Our starting design is a minibinder of 90 residues, and its target is the muscle M-line assembly protein unc-89 from Folsomia candida. Nothing here comes from a binding measurement: every structure and every effect is a prediction.

Here is the target sequence, which may be just one domain of the protein: MNTFSGFSSLILVLMVGGAWSHNCSNVVEIESQGLLNYLANVSFIAPHNFSGEWVMDMATDVEFTFLGGWSIWISNNPTQGKALFRSRKDDVEIKKGDLVTFRFRISWFKGEPQPEVISLVWDGVEICADNGKTVKDIKASRARRTLDNNRQSRGGHRRRMRLNVN

And here is the starting binder: MSPEKLAFLAEFREQLQQMYDALEEQSEEPFDPANLTDDQIEQFLSFIRRFLRRNGLTADEALEYLDAEDGPRTEAARFFRALVERVRAE

Folding the sequences together gives this model.
């Protein structure tokens, strides 16, 4: 006589609403993965009202070679995994609670690990952080990352880059 | 030029093209490399310097490759050549 009591597998789904200290994976979504680059969307809720030209500081875990974006100006220190984004418009109006978004494309050298965003600070406010890691602290772990073998097709479609040529 | 250097220079050209295409994709106006900002130009120059040094290549070798593969056929090709010339002049 065989009594089988079926154990239901308890699938425990922990829904962690990381509202207090967001990992940057909750803010940065890779939209398109290439062999040596990716296109990312940055999306976050404005923590306060803002008027003017906003500034966002970004850090990545490893160095990169090139960074471009839509509706933003970029200055960067790619060997240090750092970038400064500024809104192209200098008269942006944002209300607390608004969804703020922009896109960037980032590239790296063949044979090097893919950069991941580990810090975003918008107008002096931390939007996300990867547990206080820095570029220096994280470069020691880059050997654990695997080069993505996906080949990206050349994309040529549009966002216009606004230039202020005097 | 050795097969190894030719492979590196092909990678170099491909990555320059990907950077150029990304800026074109991001442009709100018809794309014109003459209108790039100093920061955008510096990204190209920084990449060129780092790629050449990393792989033991000279600006002369890069120019020879670009002239042989592209010539002055496209605006991108002329732009890349001008940037490598600028690096060579450093």
């Amino acid at each position: 006589m065989n009594t089988f009591s079926g154990f239901s597998s308890l699938i425990l789904v922990l829904m962690v609403g990381g509202a207090w200290s967001h990992n940057c994976s909750n803010v940065v979504e890779i939209e398109s993965q290439g062999l040596l680059n990716y296109l990312a969307n940055v999306s976050f809720i404005a923590p306060h009202n803002f008027s003017g030209e906003w500034v966002m500081d970004m850090a990545t875990d490893v160095e990169f070679t090139f960074l471009g974006g839509w509706s933003i100006w970029i200055s960067n220190n790619p060997t240090q995994g750092k970038a400064l984004f500024r809104s192209r418009k200098d008269d942006v109006e944002i209300k607390k609670g608004d969804l703020v978004t922009f896109r960037f494309r980032i590239s790296w050298f063949k044979g090097e690990p893919q950069p991941e965003v580990i810090s975003l600070v918008w107008d002096g406010v931390e939007i996300c952080a990867d547990n206080g890691k820095t570029v220096k602290d994280i470069k020691a772990s880059r050997a654990r990352r695997t080069l993505d073998n996906n080949r990206q097709s050349r994309g040529g479609h549009r966002r216009r880059m606004r230039l202020n040529v005097n | 030029m050795s097969p190894e250097k030719l492979a590196f220079l092909a990678e170099f050209r491909e990555q320059l093209q990907q950077m150029y295409d990304a800026l074109e994709e991001q442009s709100e106006e018809p794309f014109d490399p003459a209108n790039l900002t100093d920061d955008q130009i510096e990204q190209f120059l920084s990449f060129i310097r780092r790629f050449l040094r990393r792989n033991g290549l000279t600006a002369d070798e890069a120019l020879e490759y670009l002239d042989a593969e592209d010539g002055p056929r496209t605006e991108a090709a002329r732009f890349f050549r001008a940037l490598v010339e600028r690096v060579r002049a450093e």

The binder meets the target with two helices and the loop between them. On the first helix, Met19 and Leu23 lean against the target's Phe66, Glu25 and Gln26 sit by its Trp70, and Glu11 reaches its Lys110. From the loop, Glu28 and Thr37 touch the target's Ser71 and Trp73. On the second helix, Asp39 and Gln43 meet the target's Ser75 and Asn76, while Phe47, Arg50, Phe51 and Arg54 gather around its Phe109.

We compare each variant with the design it is made from, the best so far, which we'll call the parent.

## Variant 1: Ser27Leu/Arg54Trp

We begin with Ser27Leu/Arg54Trp. Ser27, in the loop, has no lasting contact with the target. Arg54 lies against the target's Phe109, hydrogen-bonds to the backbone of its Lys110 and forms a salt bridge with its Glu112.

The predicted consequence for complex formation is a large loss, and no reliable placement of the binder emerges. Tryptophan cannot make that salt bridge, so we might suspect position 54, though a double mutation can't settle it.

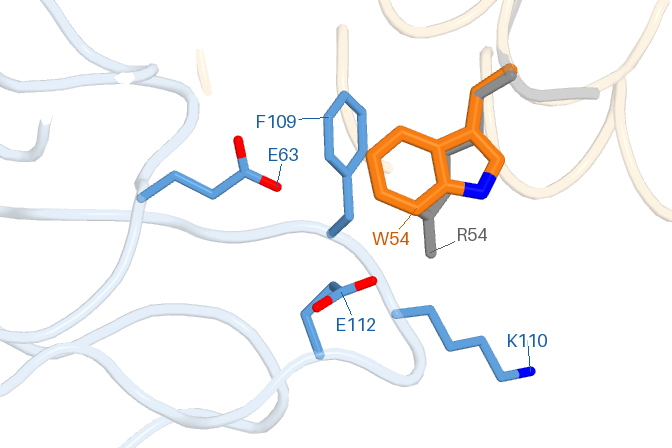
Arg54Trp laid onto the parent's pose near target Phe109, Lys110 and Glu112, with the old side chain gray, the new one orange and target residues blue. Each close-up shows one of several predicted models, with close polar atoms joined by dashes; a bond that most other predictions lack is treated as absent in the text.

## Variant 2: Glu25Ala

Glu25Ala trims a first-helix residue that rests against the target's Trp70, makes a backbone hydrogen bond to it, and pairs with the charge of its Arg105.

Against the target, this makes for a much worse predicted binder, with no convincing bound arrangement. Alanine still has a backbone to offer, so the likely cost lies in the side chain: its reach, its charge, or both.

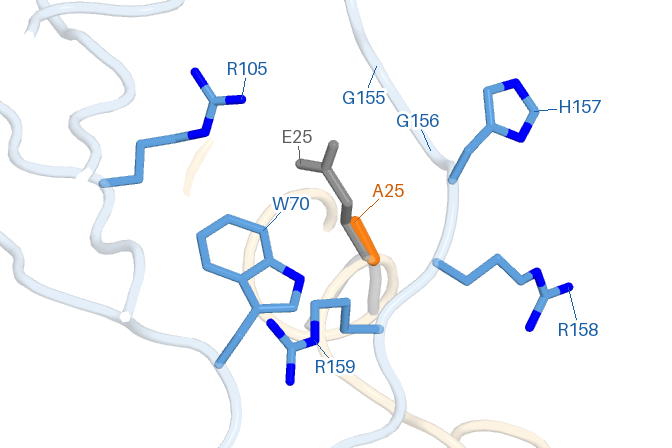
Glu25Ala laid onto the parent's pose, with target residues including Trp70 and Arg105.

## Variant 3: Met19Asp

Met19Asp puts a short, charged side chain on the first helix, where methionine leans on the target's Phe66.

Introduced into this binder, the mutation improves predicted binding. The binder settles differently, and Asp19 keeps the Phe66 contact while adding a hydrogen bond to the target's Ser107. A carboxylate is a good acceptor for a serine hydroxyl, which plausibly explains the gain. We carry Asp19 forward in the new parent.

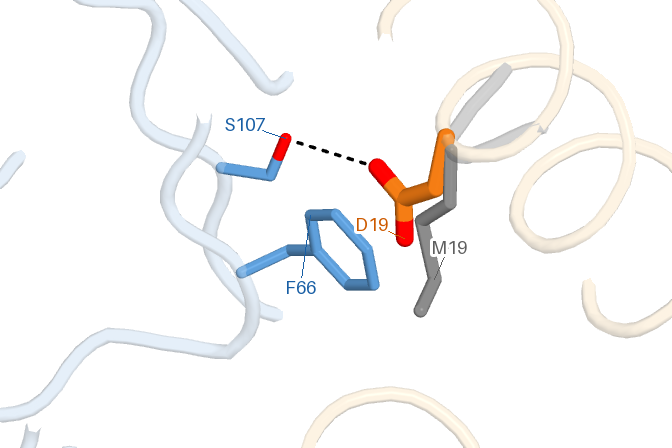
Met19Asp beside target Phe66 and Ser107, with the old binder laid onto the new pose.

## Variant 4: Glu11Phe/Thr37Leu

Next is Glu11Phe/Thr37Leu. In this parent, Glu11 on the first helix forms a salt bridge with the target's Lys110, and Thr37 in the loop touches its Trp73.

For this variant, the computed strength of binding shrinks sharply. The binder moves: Phe11 meets the target's Leu36, Leu37 stays on Trp73, and the binder's Gln15 gains a hydrogen bond to target Ser107. Perhaps these contacts fail to repay the lost salt bridge, but either mutation could be responsible.

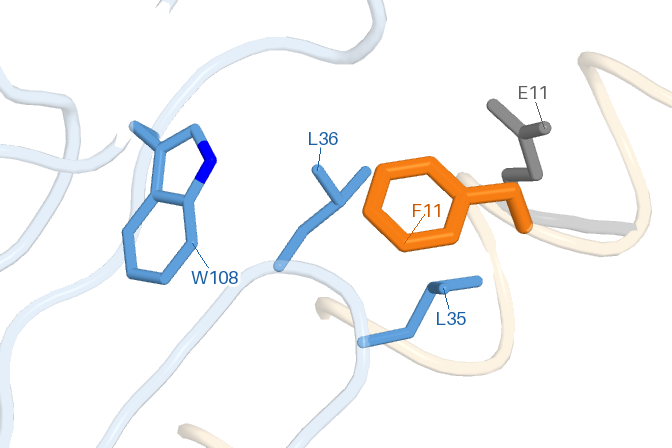
Glu11Phe with target Leu35, Leu36 and Trp108, the old binder laid onto the new pose.

## Variant 5: Arg54Ile

Arg54Ile changes only the second-helix arginine that engages the target's Phe109, Lys110 and Glu112.

Isoleucine here greatly weakens modelled binding, and the binder can't be placed with confidence. This time the position is isolated. Arginine probably matters because it offers both a long stem for the aromatic ring and a charged tip for the polar partners, a combination that isoleucine and tryptophan each lack.

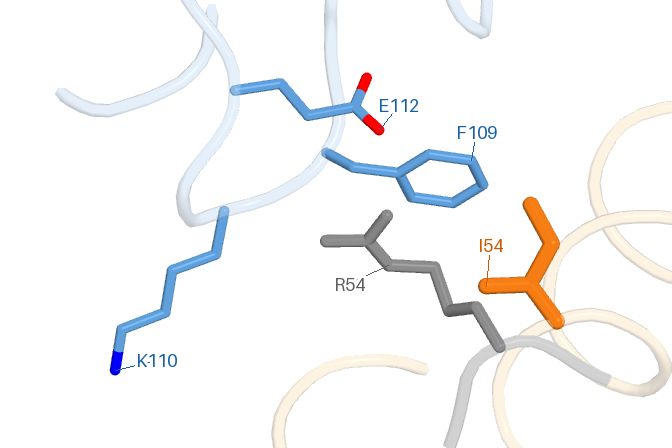
Arg54Ile with target Phe109, Lys110 and Glu112.

## Variant 6: Asp39Thr/Phe44Met

Both mutations in Asp39Thr/Phe44Met fall on the second helix. In the parent, Asp39 sits against the target's Ser75, and Phe44 against its Phe66.

Set the two designs side by side, and the predicted advantage goes to the parent by a wide margin. Thr39 only grazes the target's Ile74 and Ser75, and Met44 has no steady partner. As the binder repositions, its Gln26 gains a hydrogen bond to the backbone of target Gly68, and its Glu28 a salt bridge with target Arg88. Looser packing at one or both mutated sites may outweigh those additions.

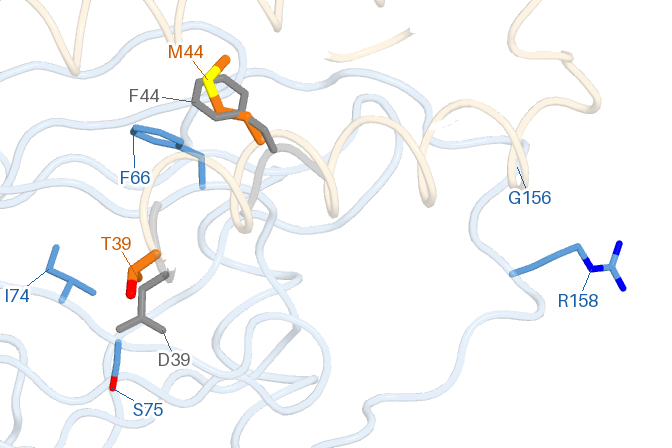
Asp39Thr/Phe44Met with target residues including Phe66, Ile74 and Ser75.

## Variant 7: Glu25Asn/Arg50Thr

Now consider Glu25Asn/Arg50Thr. Glu25 still touches the target's Trp70, though in this parent it lacks the Arg105 salt bridge. Arg50, on the second helix, forms a salt bridge with the target's Glu63, hydrogen-bonds to its Phe64 backbone and lies against its Thr79 and Phe109.

For complex formation, the prediction is a heavy loss, with no dependable pose. Threonine is short and uncharged, so it is unlikely to do arginine's work. But position 25 has already proved sensitive and may share the blame.

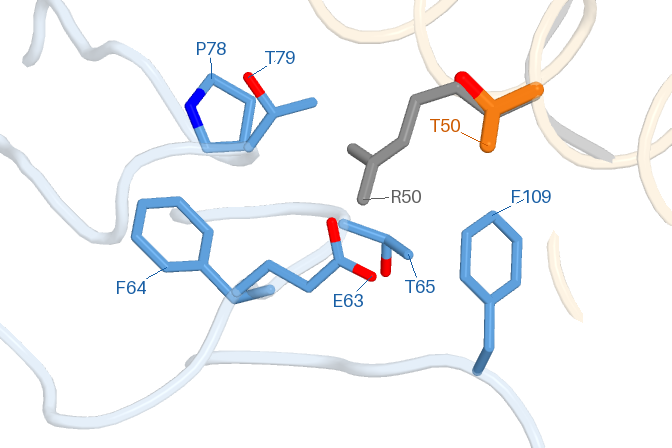
Arg50Thr laid onto the parent's pose near target Glu63, Phe64, Thr79 and Phe109.

## Variant 8: Ser46Asp

Ser46Asp adds a negative charge to the second helix, at a residue that just brushes the target's Pro78.

This makes for a binder of about the same predicted strength, so we keep the parent. The binder's position changes, yet Asp46 likewise only skims Pro78. Presumably neither side chain is involved enough to matter much.

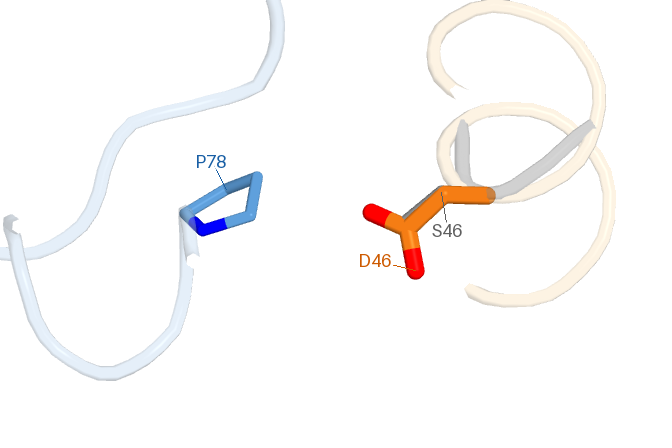
Ser46Asp beside target Pro78, with the old binder laid onto the new pose.

## Variant 9: Phe51Leu

Phe51Leu replaces a second-helix aromatic ring that rests on the target's Phe109.

Once introduced, the leucine severely impairs predicted binding, and no trustworthy complex appears. Leucine is hydrophobic too, so greasiness alone seems insufficient. The target's ring may need the broad, flat surface of another ring.

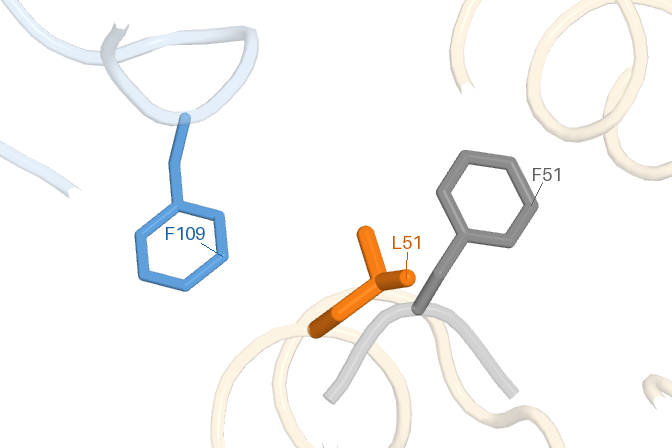
Phe51Leu next to target Phe109.

## Variant 10: Phe44Tyr/Arg50Gln

Phe44Tyr/Arg50Gln adds a hydroxyl to the ring touching the target's Phe66 and replaces the arginine paired with its Glu63.

The expected strength of binding falls steeply, and the binder's placement becomes uncertain. Glutamine can donate hydrogen bonds but cannot form a salt bridge, which may be the trouble. We can't exclude a cost from the tyrosine.

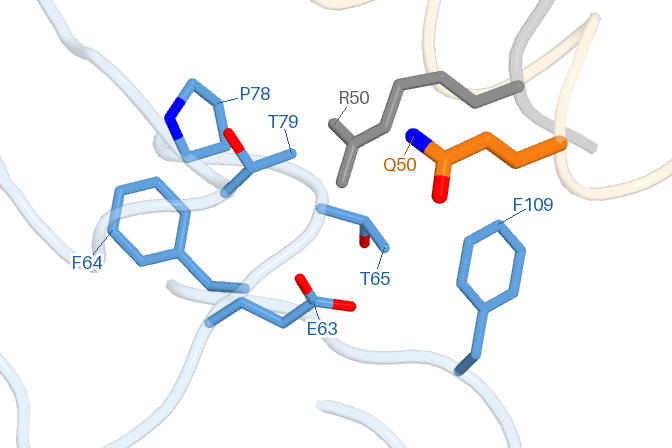
Arg50Gln among target residues including Glu63, Phe64, Thr79 and Phe109.

## Variant 11: Phe51Met/Arg53Thr

In Phe51Met/Arg53Thr, we change the ring that meets the target's Phe109, along with a second-helix arginine that has no stable target contact.

Together these mutations greatly weaken predicted binding, leaving no reliable pose to inspect. Methionine, like leucine, is hydrophobic without being aromatic, so the result fits a need for the ring. Threonine, a relatively poor helix former, could also contribute.

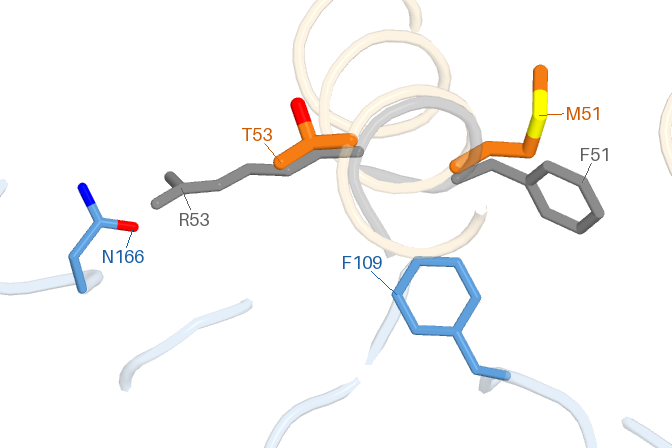
Phe51Met/Arg53Thr laid onto the parent's pose, with target Phe109 and Asn166.

## Variant 12: Glu28Gln/Arg50Phe

With Glu28Gln/Arg50Phe, we alter a loop residue in glancing contact with the target's Ser71 and Arg88, and the arginine spanning its Glu63, Phe64, Thr79 and Phe109.

In computed binding, the parent has a large advantage, and the variant finds no well-defined seat. Phenylalanine could in principle meet Phe109, but it supplies neither of arginine's polar bonds. That would fit the threonine and glutamine results, although each of these variants carries a second mutation.

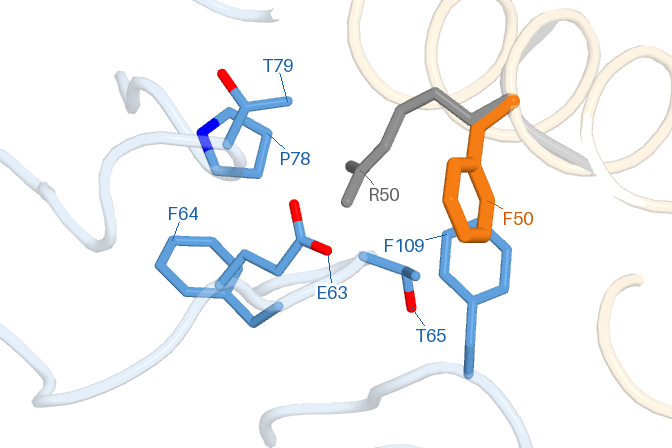
Arg50Phe laid onto the parent's pose near target Glu63, Phe64, Thr79 and Phe109.

## Variant 13: Gln18Ile/Gln26Met

Gln18Ile/Gln26Met makes two first-helix residues hydrophobic. Gln18 scarcely reaches the target's Asn37. Gln26 lies across its Gly68, Gly69 and Trp70, with a hydrogen bond to the Gly69 backbone.

The predicted consequence for complex formation is a gain. In the adjusted pose, Ile18 remains at the fringe, and Met26 covers the same target residues without the hydrogen bond. Glycines leave the backbone accessible, and a flexible, nonpolar side chain may suit that surface beside a tryptophan. We can't credit either mutation alone, and both join Asp19 in the new parent.

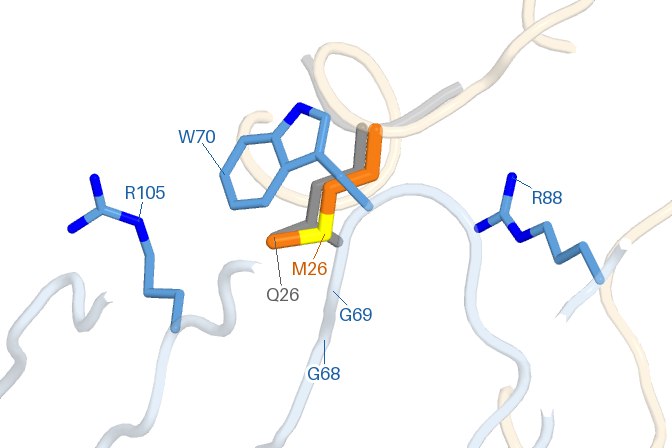
Gln26Met with target residues including Gly68, Gly69 and Trp70.

## Variant 14: Met26Gln/Asp39His

Met26Gln/Asp39His restores glutamine over the target's Gly68, Gly69 and Trp70, and replaces the aspartate touching its Ser75.

Against the target, the pair makes for a far worse binder in the prediction. Gln26 recovers its bond to Gly69, and His39 touches Ser75 while hydrogen-bonding to the backbone and side chain of target Asn76. The binder also moves: its Phe44 gains contact with target Phe66, its Ala22 loses that contact, and its Gln43 no longer nestles against target Leu67. The altered packing may be the cost. Added hydrogen bonds clearly don't guarantee stronger predicted binding.

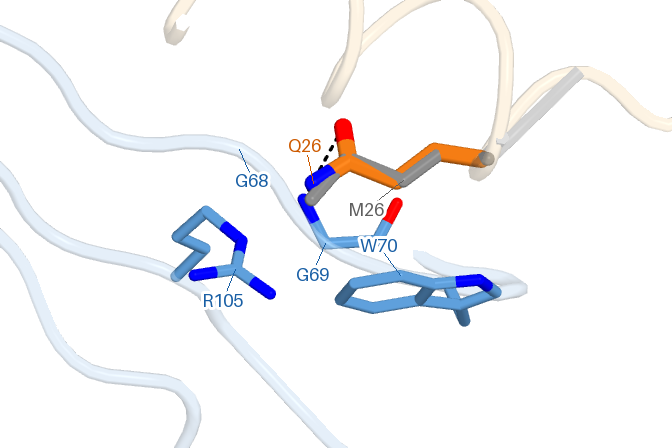
Met26Gln with target Gly68, Gly69, Trp70 and Arg105, the old binder laid onto the new pose.

## Variant 15: Phe51Gln

Phe51Gln puts a polar amide in place of the ring that faces the target's Phe109.

In this binder, the mutation strongly impairs modelled binding. Gln51 still reaches Phe109, but the interface rearranges. The binder's Phe44 gains contact with target Phe66, and its Arg54 pairs with target Glu63, while its Ala22, Asp39 and Gln43 lose their packing against target Phe66, Ser75 and Leu67, respectively. Taken with leucine and methionine, this suggests that the ring helps seat the whole binder.

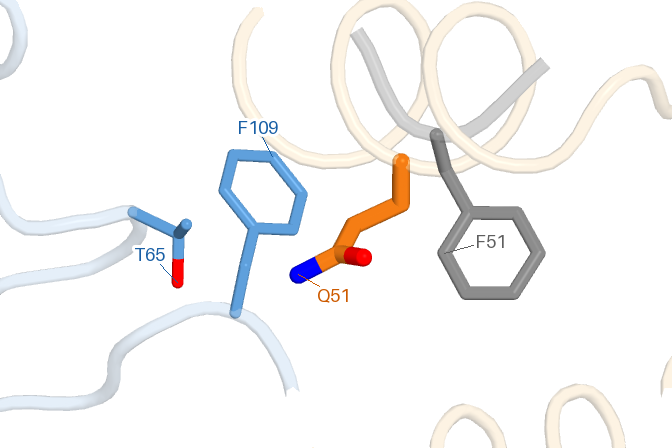
Phe51Gln with target Thr65 and Phe109.

## What this target wants

The best design overall is variant 13, carrying Gln18Ile/Met19Asp/Gln26Met. It is predicted to bind far better than the starting design, with a confidently modelled interface.

Here is its sequence: MSPEKLAFLAEFREQLQIDYDALEEMSEEPFDPANLTDDQIEQFLSFIRRFLRRNGLTADEALEYLDAEDGPRTEAARFFRALVERVRAE

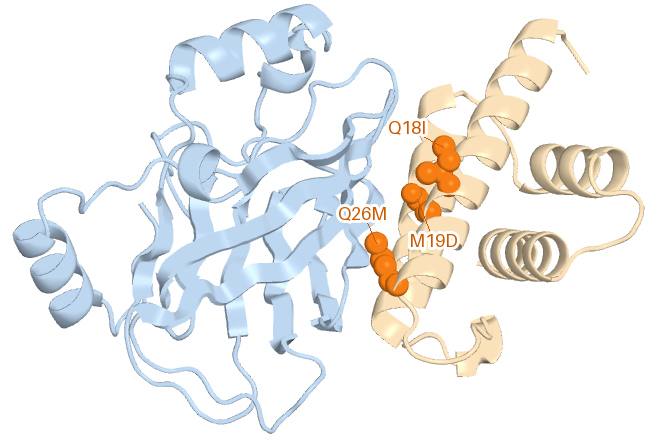
The whole final complex, with the target pale blue, the binder pale orange and the Gln18Ile/Met19Asp/Gln26Met side chains as orange spheres.

So what do the predictions favor? Around the target's Phe109, they favor phenylalanine at binder position 51, flanked by arginines at 50 and 54 that reach the target's Glu63 and Glu112. Single mutations support this at 51 and 54, while the case for 50 rests on pairs.

Around the target's Phe66, they favor aspartate at binder position 19, where it can also accept a hydrogen bond from target Ser107. Near the target's Trp70, they favor glutamate at 25 and methionine at 26, the latter introduced together with isoleucine at 18. The binder's Ala22, Leu23, Gln43 and Phe47 also line the interface, but their preferences are untested.

The changes to avoid are removing the ring at 51, replacing either interface arginine with an uncharged residue, and trimming Glu25. Treat the binder's Glu11, Thr37, Asp39 and Phe44 cautiously too, since the double mutants that alter them all fare badly. And judge any new contact by what happens across the rest of the interface, because several variants gain hydrogen bonds and are still predicted to bind far less well.